Scientist: The surface this minibinder covers is a mostly helical patch on a TerB family tellurite resistance protein from Myxococcota, with nonpolar side chains in the middle and charged ones at one end.

The target sequence is: MQVRAVSSSDIELDAREWLVLAGLVRVMMHADGKVSVREHGLVGRLATRLGPALWTNLALAEIRLPDEAAVRSAAARVERPEARGLIRAVAEEVASADGIDDSERALLDWLDALWRE

The 94-residue starting binder is: DYKERLRRKLERNGEEFFEALGVSPERAQELARRIVDDVMETLKDFSEEEIYEVVRRLKELLKGATSEQGIIFAGLFNPPENEDAYERFLRALQ

Predicted starting complex, target first:
């Protein structure tokens, strides 16, 4: 009872929202310059759903949002409920890929408090 | 100008990639153009220097690609430098 169209292609993210999504993906993967085979598979599946812009924005986020503090600050500026929902869902999907650890859960809880409404 | 040269290079690489997979020339051109349009739209408001750096980092990200979309992007950005490894990855997709 899954609806694939609900998950991705009907929501257009703007540049700021894309960057926050990509930055959160990088943080949840614990990306530090190397990306595992498993992580490449996950990113590839996300890009198939969300669009190829994900690859470009991951590279851009490494420059523009180099650490978690920058990602958190950028996330605070995302206002659209649809964008918040998509970004939150993607962040949880990435965090859950190998089991959510404490830091990932804390970040998800922080996002929930930030975007509560 | 740099953005136009980048666009044409990526389109050419993408067409060659899809043709190597057996896609007709007309369909290969359409698929490549669609993907490249997305890349160039993402980069449209950035400076030449910043785009150059994004492309460099993207090439590094794609060196380990194993997914279909990652390998497609590697085909767009890195086809000439690693042809033997590229062929191995394409065969592994089958």
């Amino acid at each position: 009872m899954q609806v694939r169209a609900v998950s991705s292609s009907d929501i257009e993210l703007d540049a700021r929202e894309w960057l926050v999504l990509a930055g959160l993906v990088r943080v949840m993967m614990h990306a530090d310059g190397k990306v595992s085979v498993r992580e490449h598979g996950l990113v590839g599946r996300l890009a198939t759903r969300l669009g190829p812009a994900l690859w470009t924005n991951l590279a851009l986020a490494e420059i523009r949002l180099p650490d978690e503090a920058a990602v958190r600050s950028a996330a605070a500026r995302v206002e659209r409920p649809e964008a918040r929902g998509l970004i939150r869902a993607v962040a949880e999907e990435v965090a859950s890929a190998d089991g959510i650890d404490d830091s990932e859960r804390a970040l998800l809880d922080w996002l929930d408090a930030l975007w509560r409404e | 100008d740099y953005k136009e040269r980048l666009r044409r290079k990526l389109e050419r690489n993408g067409e060659e990639f899809f043709e190597a997979l057996g896609v007709s020339p007309e369909r290969a051109q359409e698929l490549a153009r669609r993907i490249v349009d997305d890349v160039m739209e993402t980069l449209k408001d950035f400076s030449e220097e910043e785009i150059y750096e994004v492309v460099r980092r993207l090439k590094e990200l794609l060196k380990g690609a194993t997914s279909e979309q990652g390998i497609i992007f590697a085909g767009l950005f890195n086809p000439p430098e690693n042809e033997d490894a590229y062929e191995r990855f394409l065969r592994a997709l089958q």

How do they meet?

Colleague: Every structure and binding outcome here is a computational prediction, with nothing measured. The binder's second, third and fourth helices cover target Pro52, Trp55, Thr56, Leu60 and Ile63, while binder Glu50 and Arg57 form salt bridges with target Arg64 and Glu62. Each design is built on and compared with the current lead, initially this starting binder.

Scientist: Binder Leu58 rests on target Trp55. Binder Leu61 touches target Val35, Trp55 and Leu58, with a backbone hydrogen bond to His40. What do L58F and L61I do?

Colleague: They give a poorer predicted binder, with no reliable placement on the target. A bulkier ring or a branch nearer the backbone may fit badly around Trp55, but the two effects cannot be separated.

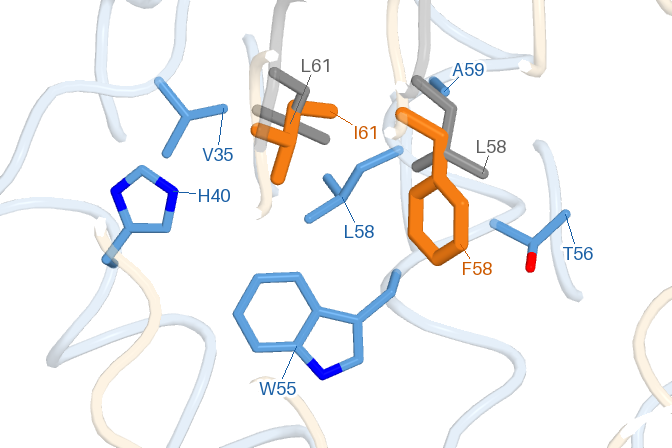
L58F and L61I near target Val35, His40 and Trp55, with old side chains gray, new ones orange and target residues blue. In every panel, a dashed line is a polar contact in that particular model; only those that persist from model to model count as bonds in the text.

Scientist: What about A65M, at a binder loop alanine that grazes target His40?

Colleague: That design is predicted to bind worse. Its position on the target is uncertain, so a lack of room for methionine is only a guess.

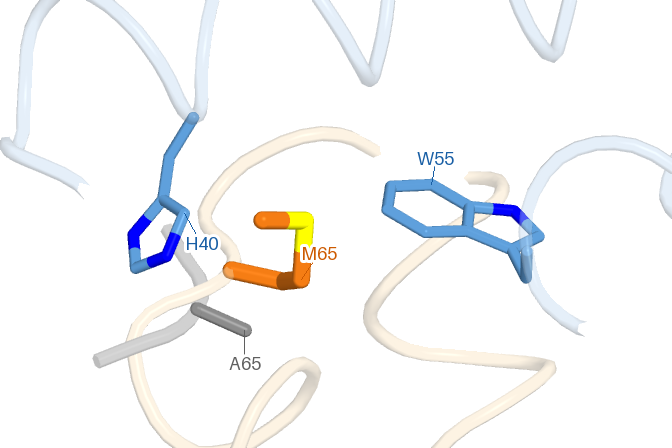
A65M beside target His40 and Trp55.

Scientist: Binder Val39 lightly touches target Thr56, and binder Gly70 just reaches target Trp55. How do V39A and G70K fare?

Colleague: The result is a large predicted loss, without a dependable model of the complex. Lysine might crowd Trp55, or alanine might weaken the packing of the binder's second helix. The starting binder remains the current lead.

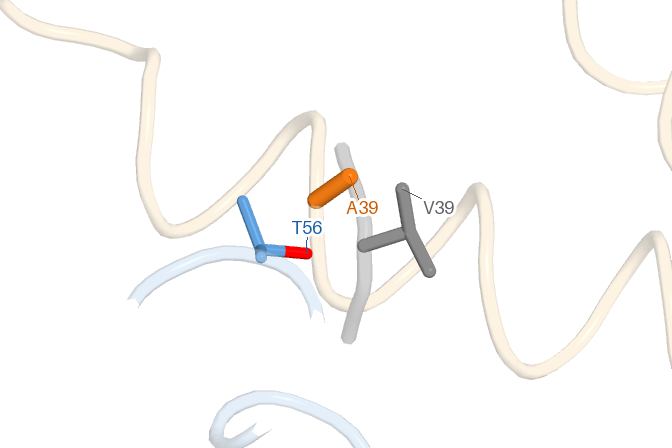
V39A beside target Thr56.

Scientist: Binder Asp38 lies against target Pro52, and binder Gln69 against target Ala47 and Pro52. What happens with D38E and Q69S?

Colleague: This is a far better predicted binder and becomes the current lead. Glu38 still touches Pro52, while Ser69 exchanges glutamine's packing for a hydrogen bond to target Trp55. A small polar side chain plausibly suits the edge of that ring, though either mutation could supply the gain.

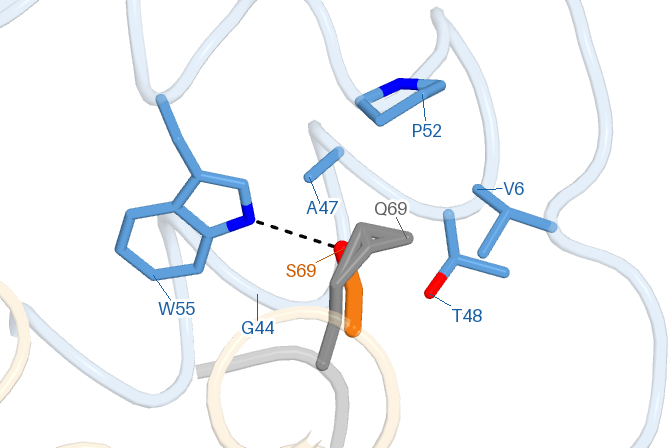
Q69S among target Ala47, Pro52 and Trp55.

Scientist: And T42K, where the threonine in the binder's second helix meets target Thr56?

Colleague: It is expected to reduce affinity sharply. No trustworthy arrangement emerges, but a long, charged side chain may be hard to accommodate so close to the target helix.

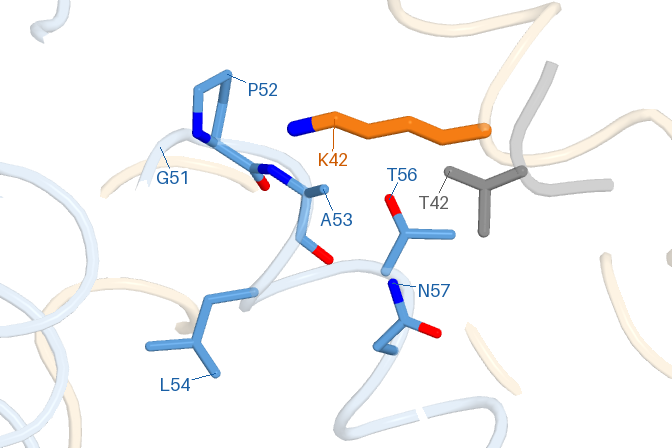
T42K, laid onto the earlier pose, near target Ala53, Thr56 and Asn57.

Scientist: Binder Val54 contacts target Leu60, and binder Phe73 covers target Pro52 and Trp55. What comes of V54K with F73W?

Colleague: The pair is predicted to bind far worse and cannot be placed with confidence. Burying a charge against leucine could be costly, as could fitting a larger ring beside Trp55.

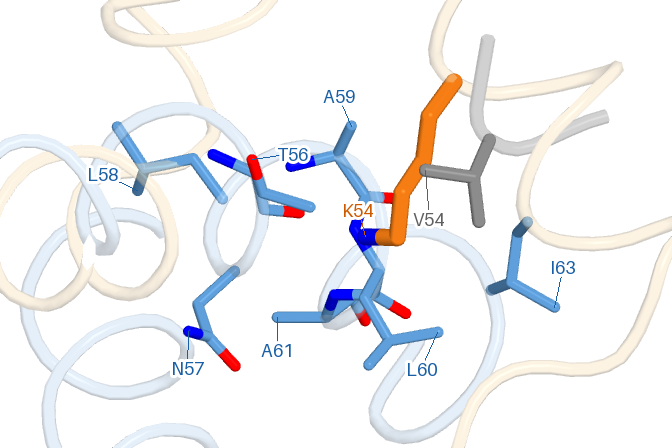
V54K, laid onto the earlier pose, near target Ala59, Leu60 and Ile63.

Scientist: Glu53, in the binder's third helix, leans on target Ile63. What does E53W do?

Colleague: It makes a much poorer predicted binder. Tryptophan reaches target Glu62 and Ile63, and binder Leu43 picks up target Leu60. However, binder Arg57 loses Ile63 and binder Leu93 loses target Met1. The ring may displace Arg57, so added contact need not mean a better fit.

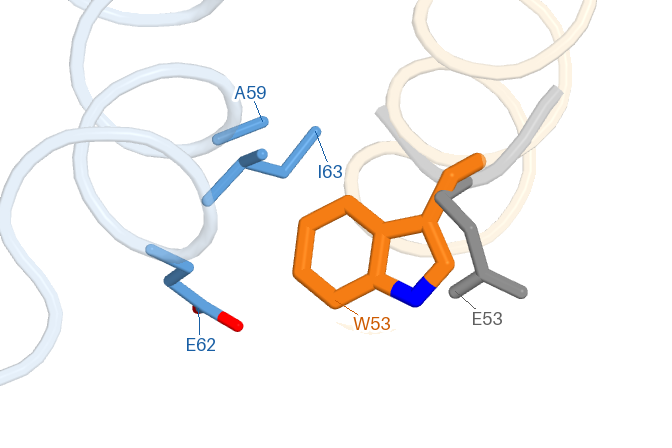
E53W beside target Ala59, Glu62 and Ile63.

Scientist: Near the start of the target chain, binder Phe18 touches target Val3, and binder Leu93 touches target Met1. How about F18M and L93W?

Colleague: Together they bring a predicted loss. Neither new residue keeps a consistent contact, and binder Leu21 also comes away from Met1. Nonpolar packing at this edge may help, though neither mutation is isolated.

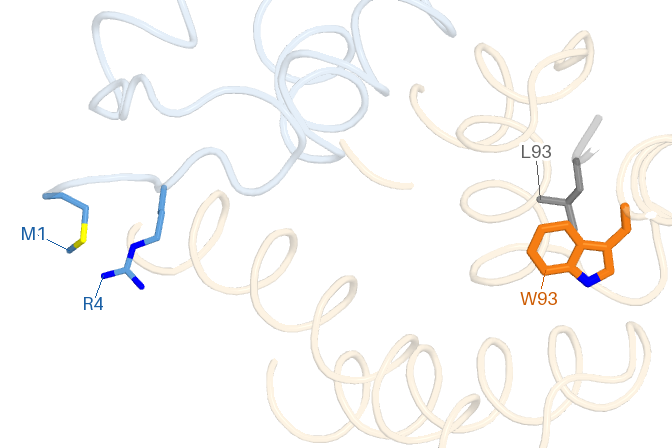
L93W near target Met1 and Arg4.

Scientist: Binder Phe46 sits in a loop against target Leu60 and Arg64. What follows from F46M?

Colleague: It is expected to enhance affinity, and this design becomes the current lead. Met46 keeps only Leu60, and binder Leu93 leaves target Met1. The contacts do not explain the gain, although a slimmer side chain might let the loop settle more easily.

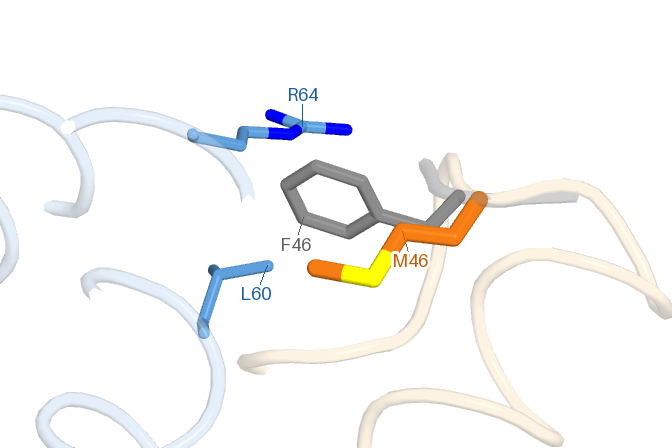
F46M beside target Leu60 and Arg64.

Scientist: Binder Glu53 touches target Ile63, and binder Leu58 now touches target Trp55 and Ala59. What about E53D with L58I?

Colleague: Predicted binding is far worse. Asp53 retains Ile63 and binder Arg57 gains Ala59, but Ile58 meets target Thr56 in place of leucine's partners. Leaving Trp55 is a plausible cause, and both new residues also favor helices less than those they replace.

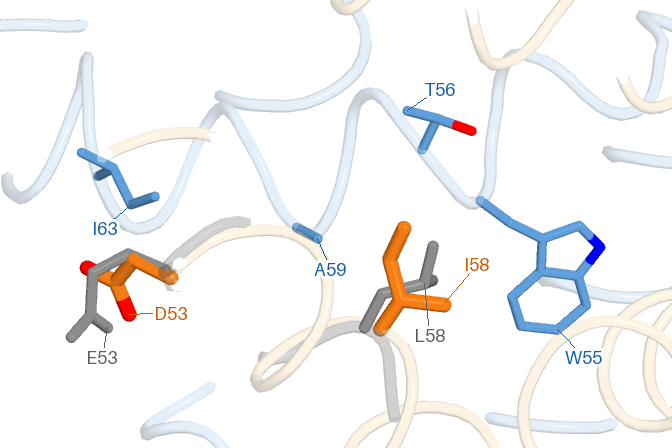
L58I and E53D with target Trp55, Thr56, Ala59 and Ile63.

Scientist: Binder Met46 rests on target Leu60, and binder Phe73 on target Pro52 and Trp55. How do M46P and F73M turn out?

Colleague: They yield a predicted gain, and both enter the current lead. Pro46 holds Leu60, and Met73 keeps only Trp55. Binder Ile35 now reaches Pro52, while binder Thr42 gains a hydrogen bond to target Asn57. Proline may stiffen the loop and flexible methionine may adapt to the tryptophan, but their shares are unknown.

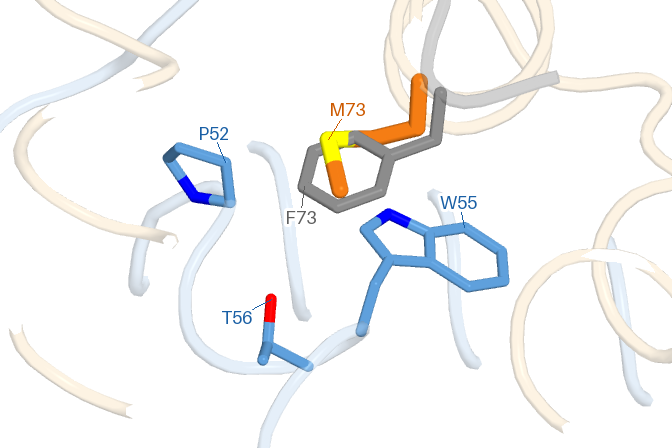
F73M near target Pro52, Trp55 and Thr56.

Scientist: So binder Thr42 touches target Thr56 and bonds to Asn57. Binder Arg57 lies along target Glu62 and Ile63, forming a salt bridge with the glutamate. What do T42V and R57A do?

Colleague: Predicted binding is about the same, so the current lead stays. Val42 packs against target Ala53, Thr56 and Asn57, Ala57 touches target Ala59, and binder Leu58 gains Thr56. The new packing may offset the lost polar bonds.

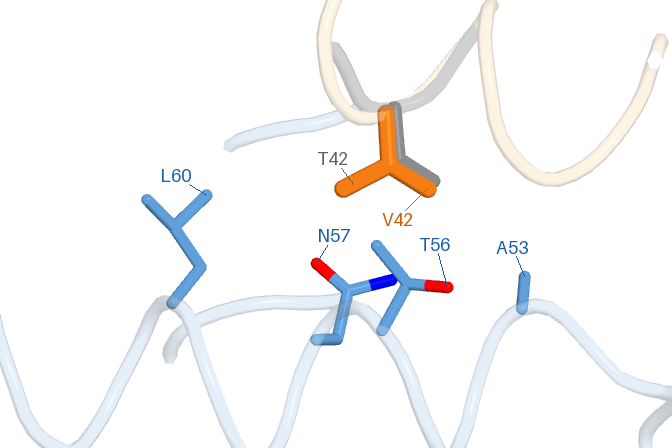
T42V among target Ala53, Thr56 and Asn57.

Scientist: Suppose T42V, at that same threonine, comes with G64D, at a binder glycine that skims target His40?

Colleague: That combination is a much poorer predicted binder. Val42 touches target Thr56 and Asn57, and binder Glu53 gains target Ile63, but Asp64 finds no stable partner. An unpaired charge at the end of the third helix may be unfavorable, though this pair alone cannot establish that.

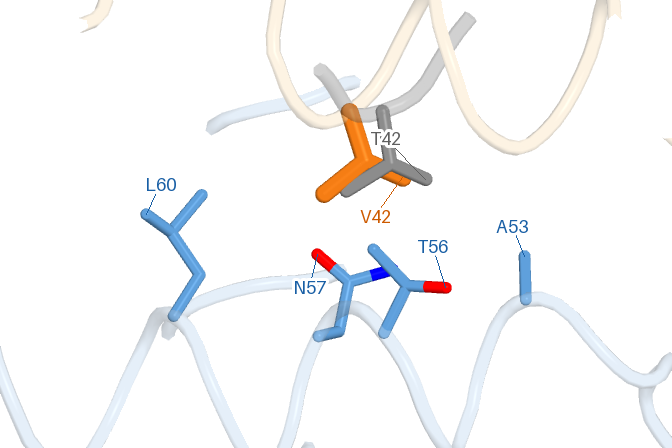
T42V near target Thr56, Asn57 and Leu60.

Scientist: Binder Leu21 contacts target Val3, and binder Ile35 contacts target Pro52. What is the effect of L21E and I35W?

Colleague: Expected affinity hardly changes, and neither is kept. Glu21 only brushes target Met1, while Trp35 spans target Val6 and Pro52. A loss and a gain may cancel, or both positions may be tolerant.

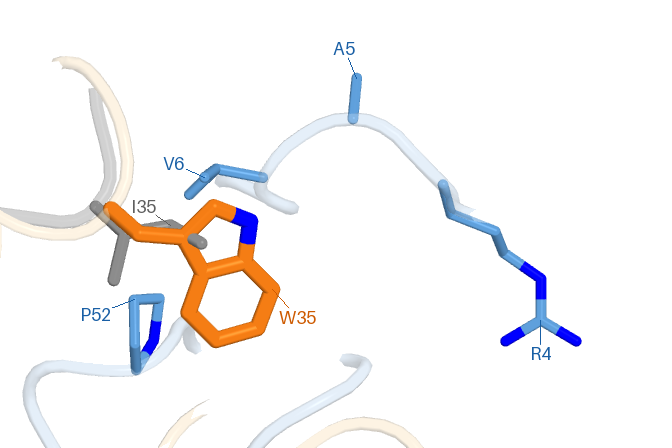
I35W beside target Val6 and Pro52.

Scientist: What about R57A alone, replacing the binder arginine that meets target Glu62 and Ile63?

Colleague: A large predicted loss follows. Ala57 touches target Ala59, the salt bridge disappears, and the binder shifts. Its Glu38 and Val54 gain target Ala53 and Ile63, but its Ile35, Thr42 and Pro46 lose their respective links to target Pro52, Asn57 and Leu60. Arginine probably holds the binder in register, and valine at binder position 42 apparently compensates for its absence in the earlier pair.

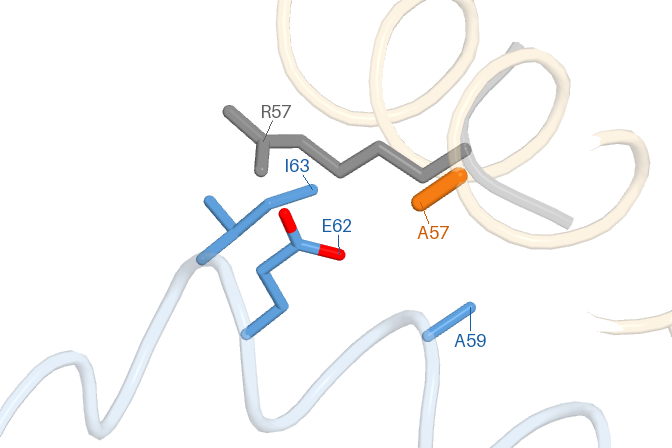
R57A near target Ala59, Glu62 and Ile63.

Scientist: Binder Ser67 sits in a loop against target Gly44, and binder Glu68 makes glancing contact with target Val3 and Arg4. How do S67Y and E68L fare?

Colleague: They are expected to reduce affinity greatly, and the binder has no convincing placement. Glycine allows a close approach that may leave no room for tyrosine, though removing the neighboring charge could also matter.

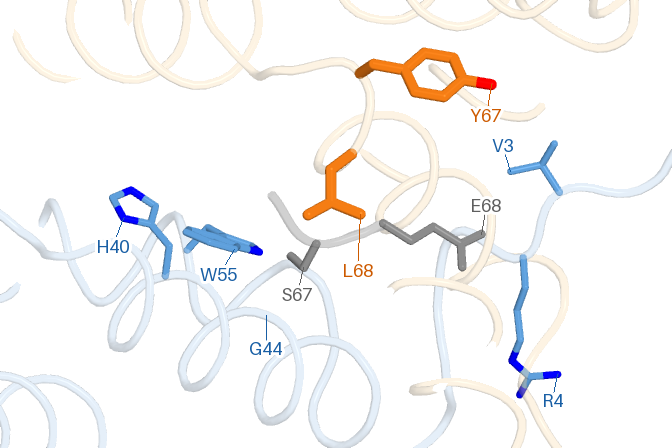
S67Y and E68L, laid onto the earlier pose, near target Val3, Arg4 and Gly44.

Scientist: And T42V by itself, where the binder threonine meets target Thr56 and Asn57?

Colleague: It is predicted to bind about as well as the current lead, which stays. Valine covers target Ala53, Thr56 and Asn57. Binder Leu21 and Leu58 gain target Met1 and Thr56, and binder Glu68 forms a salt bridge with target Arg4. Compact shape seems more important here than the hydrogen bond. This also points to G64D as the likely cause of the loss when the two are combined.

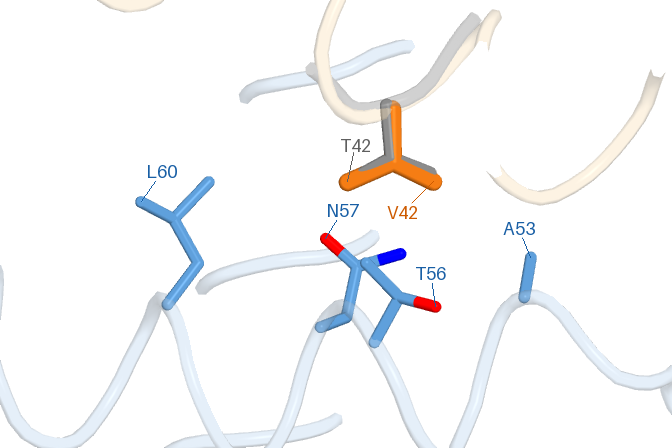
T42V with target Ala53, Thr56, Asn57 and Leu60.

Scientist: Binder Ile35 lies against target Pro52. What does I35V change?

Colleague: Predicted affinity is essentially unchanged, so isoleucine stays. The valine touches target Val6 and Pro52, as tryptophan does at this position, suggesting room for nonpolar side chains of quite different sizes.

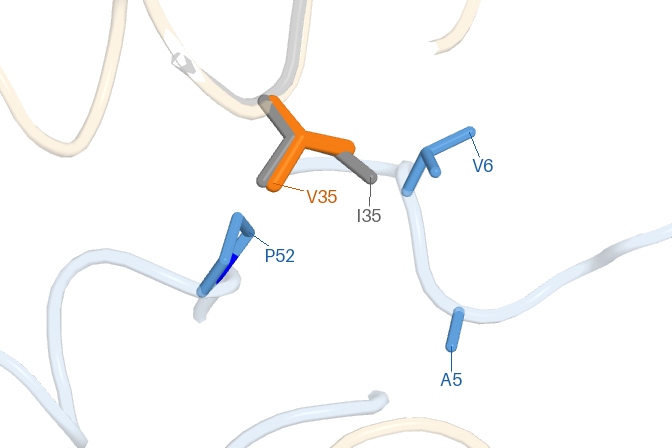
I35V near target Ala5, Val6 and Pro52.

Scientist: Which design comes out best overall?

Colleague: The one carrying D38E, F46P, Q69S and F73M relative to the start. It is a far better predicted binder than the starting design, with a confidently modelled interface.

Its sequence is: DYKERLRRKLERNGEEFFEALGVSPERAQELARRIVDEVMETLKDPSEEEIYEVVRRLKELLKGATSESGIIMAGLFNPPENEDAYERFLRALQ

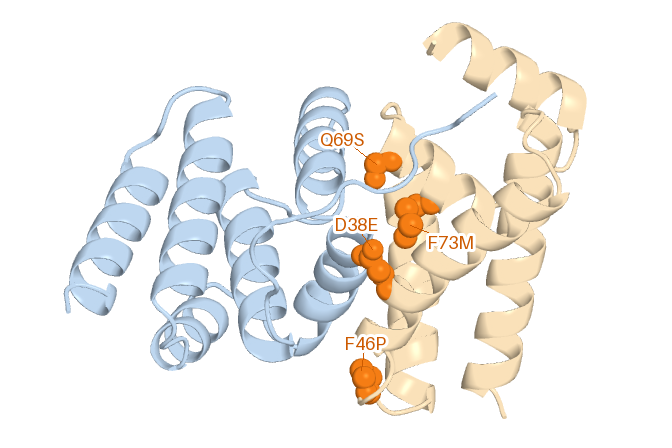
The whole final complex, with the target pale blue, the binder pale orange and the side chains that differ from the start as orange spheres.

Scientist: What does this target want from a binder, then?

Colleague: The predictions favor surrounding target Trp55 with nonpolar binder side chains, here Leu58, Leu61, Leu62 and Met73, plus a small hydrogen-bonding partner, Ser69. Binder Ile35 and Glu38 cover target Pro52, with some freedom of size at 35. Glu38, Ser69, Pro46 and Met73 all arrive in pairs, so their individual contributions remain uncertain.

Along the target helix, the models favor a compact threonine or valine at binder position 42 against target Thr56, and modest nonpolar residues against target Leu60, namely binder Val54 and methionine or proline at 46. At the charged end, binder Glu50 and Arg57 pair with target Arg64 and Glu62, and the arginine matters greatly when position 42 is threonine.

The predictions disfavor lysine at binder position 42, tryptophan at 53, methionine at 65 and probably aspartate at 64. With less certainty, because the mutations come in pairs, they also argue against replacing binder Leu58 or Leu61, putting lysine at 54 or 70, adding bulk at 67 or 73, and giving up the edge packing around binder Phe18.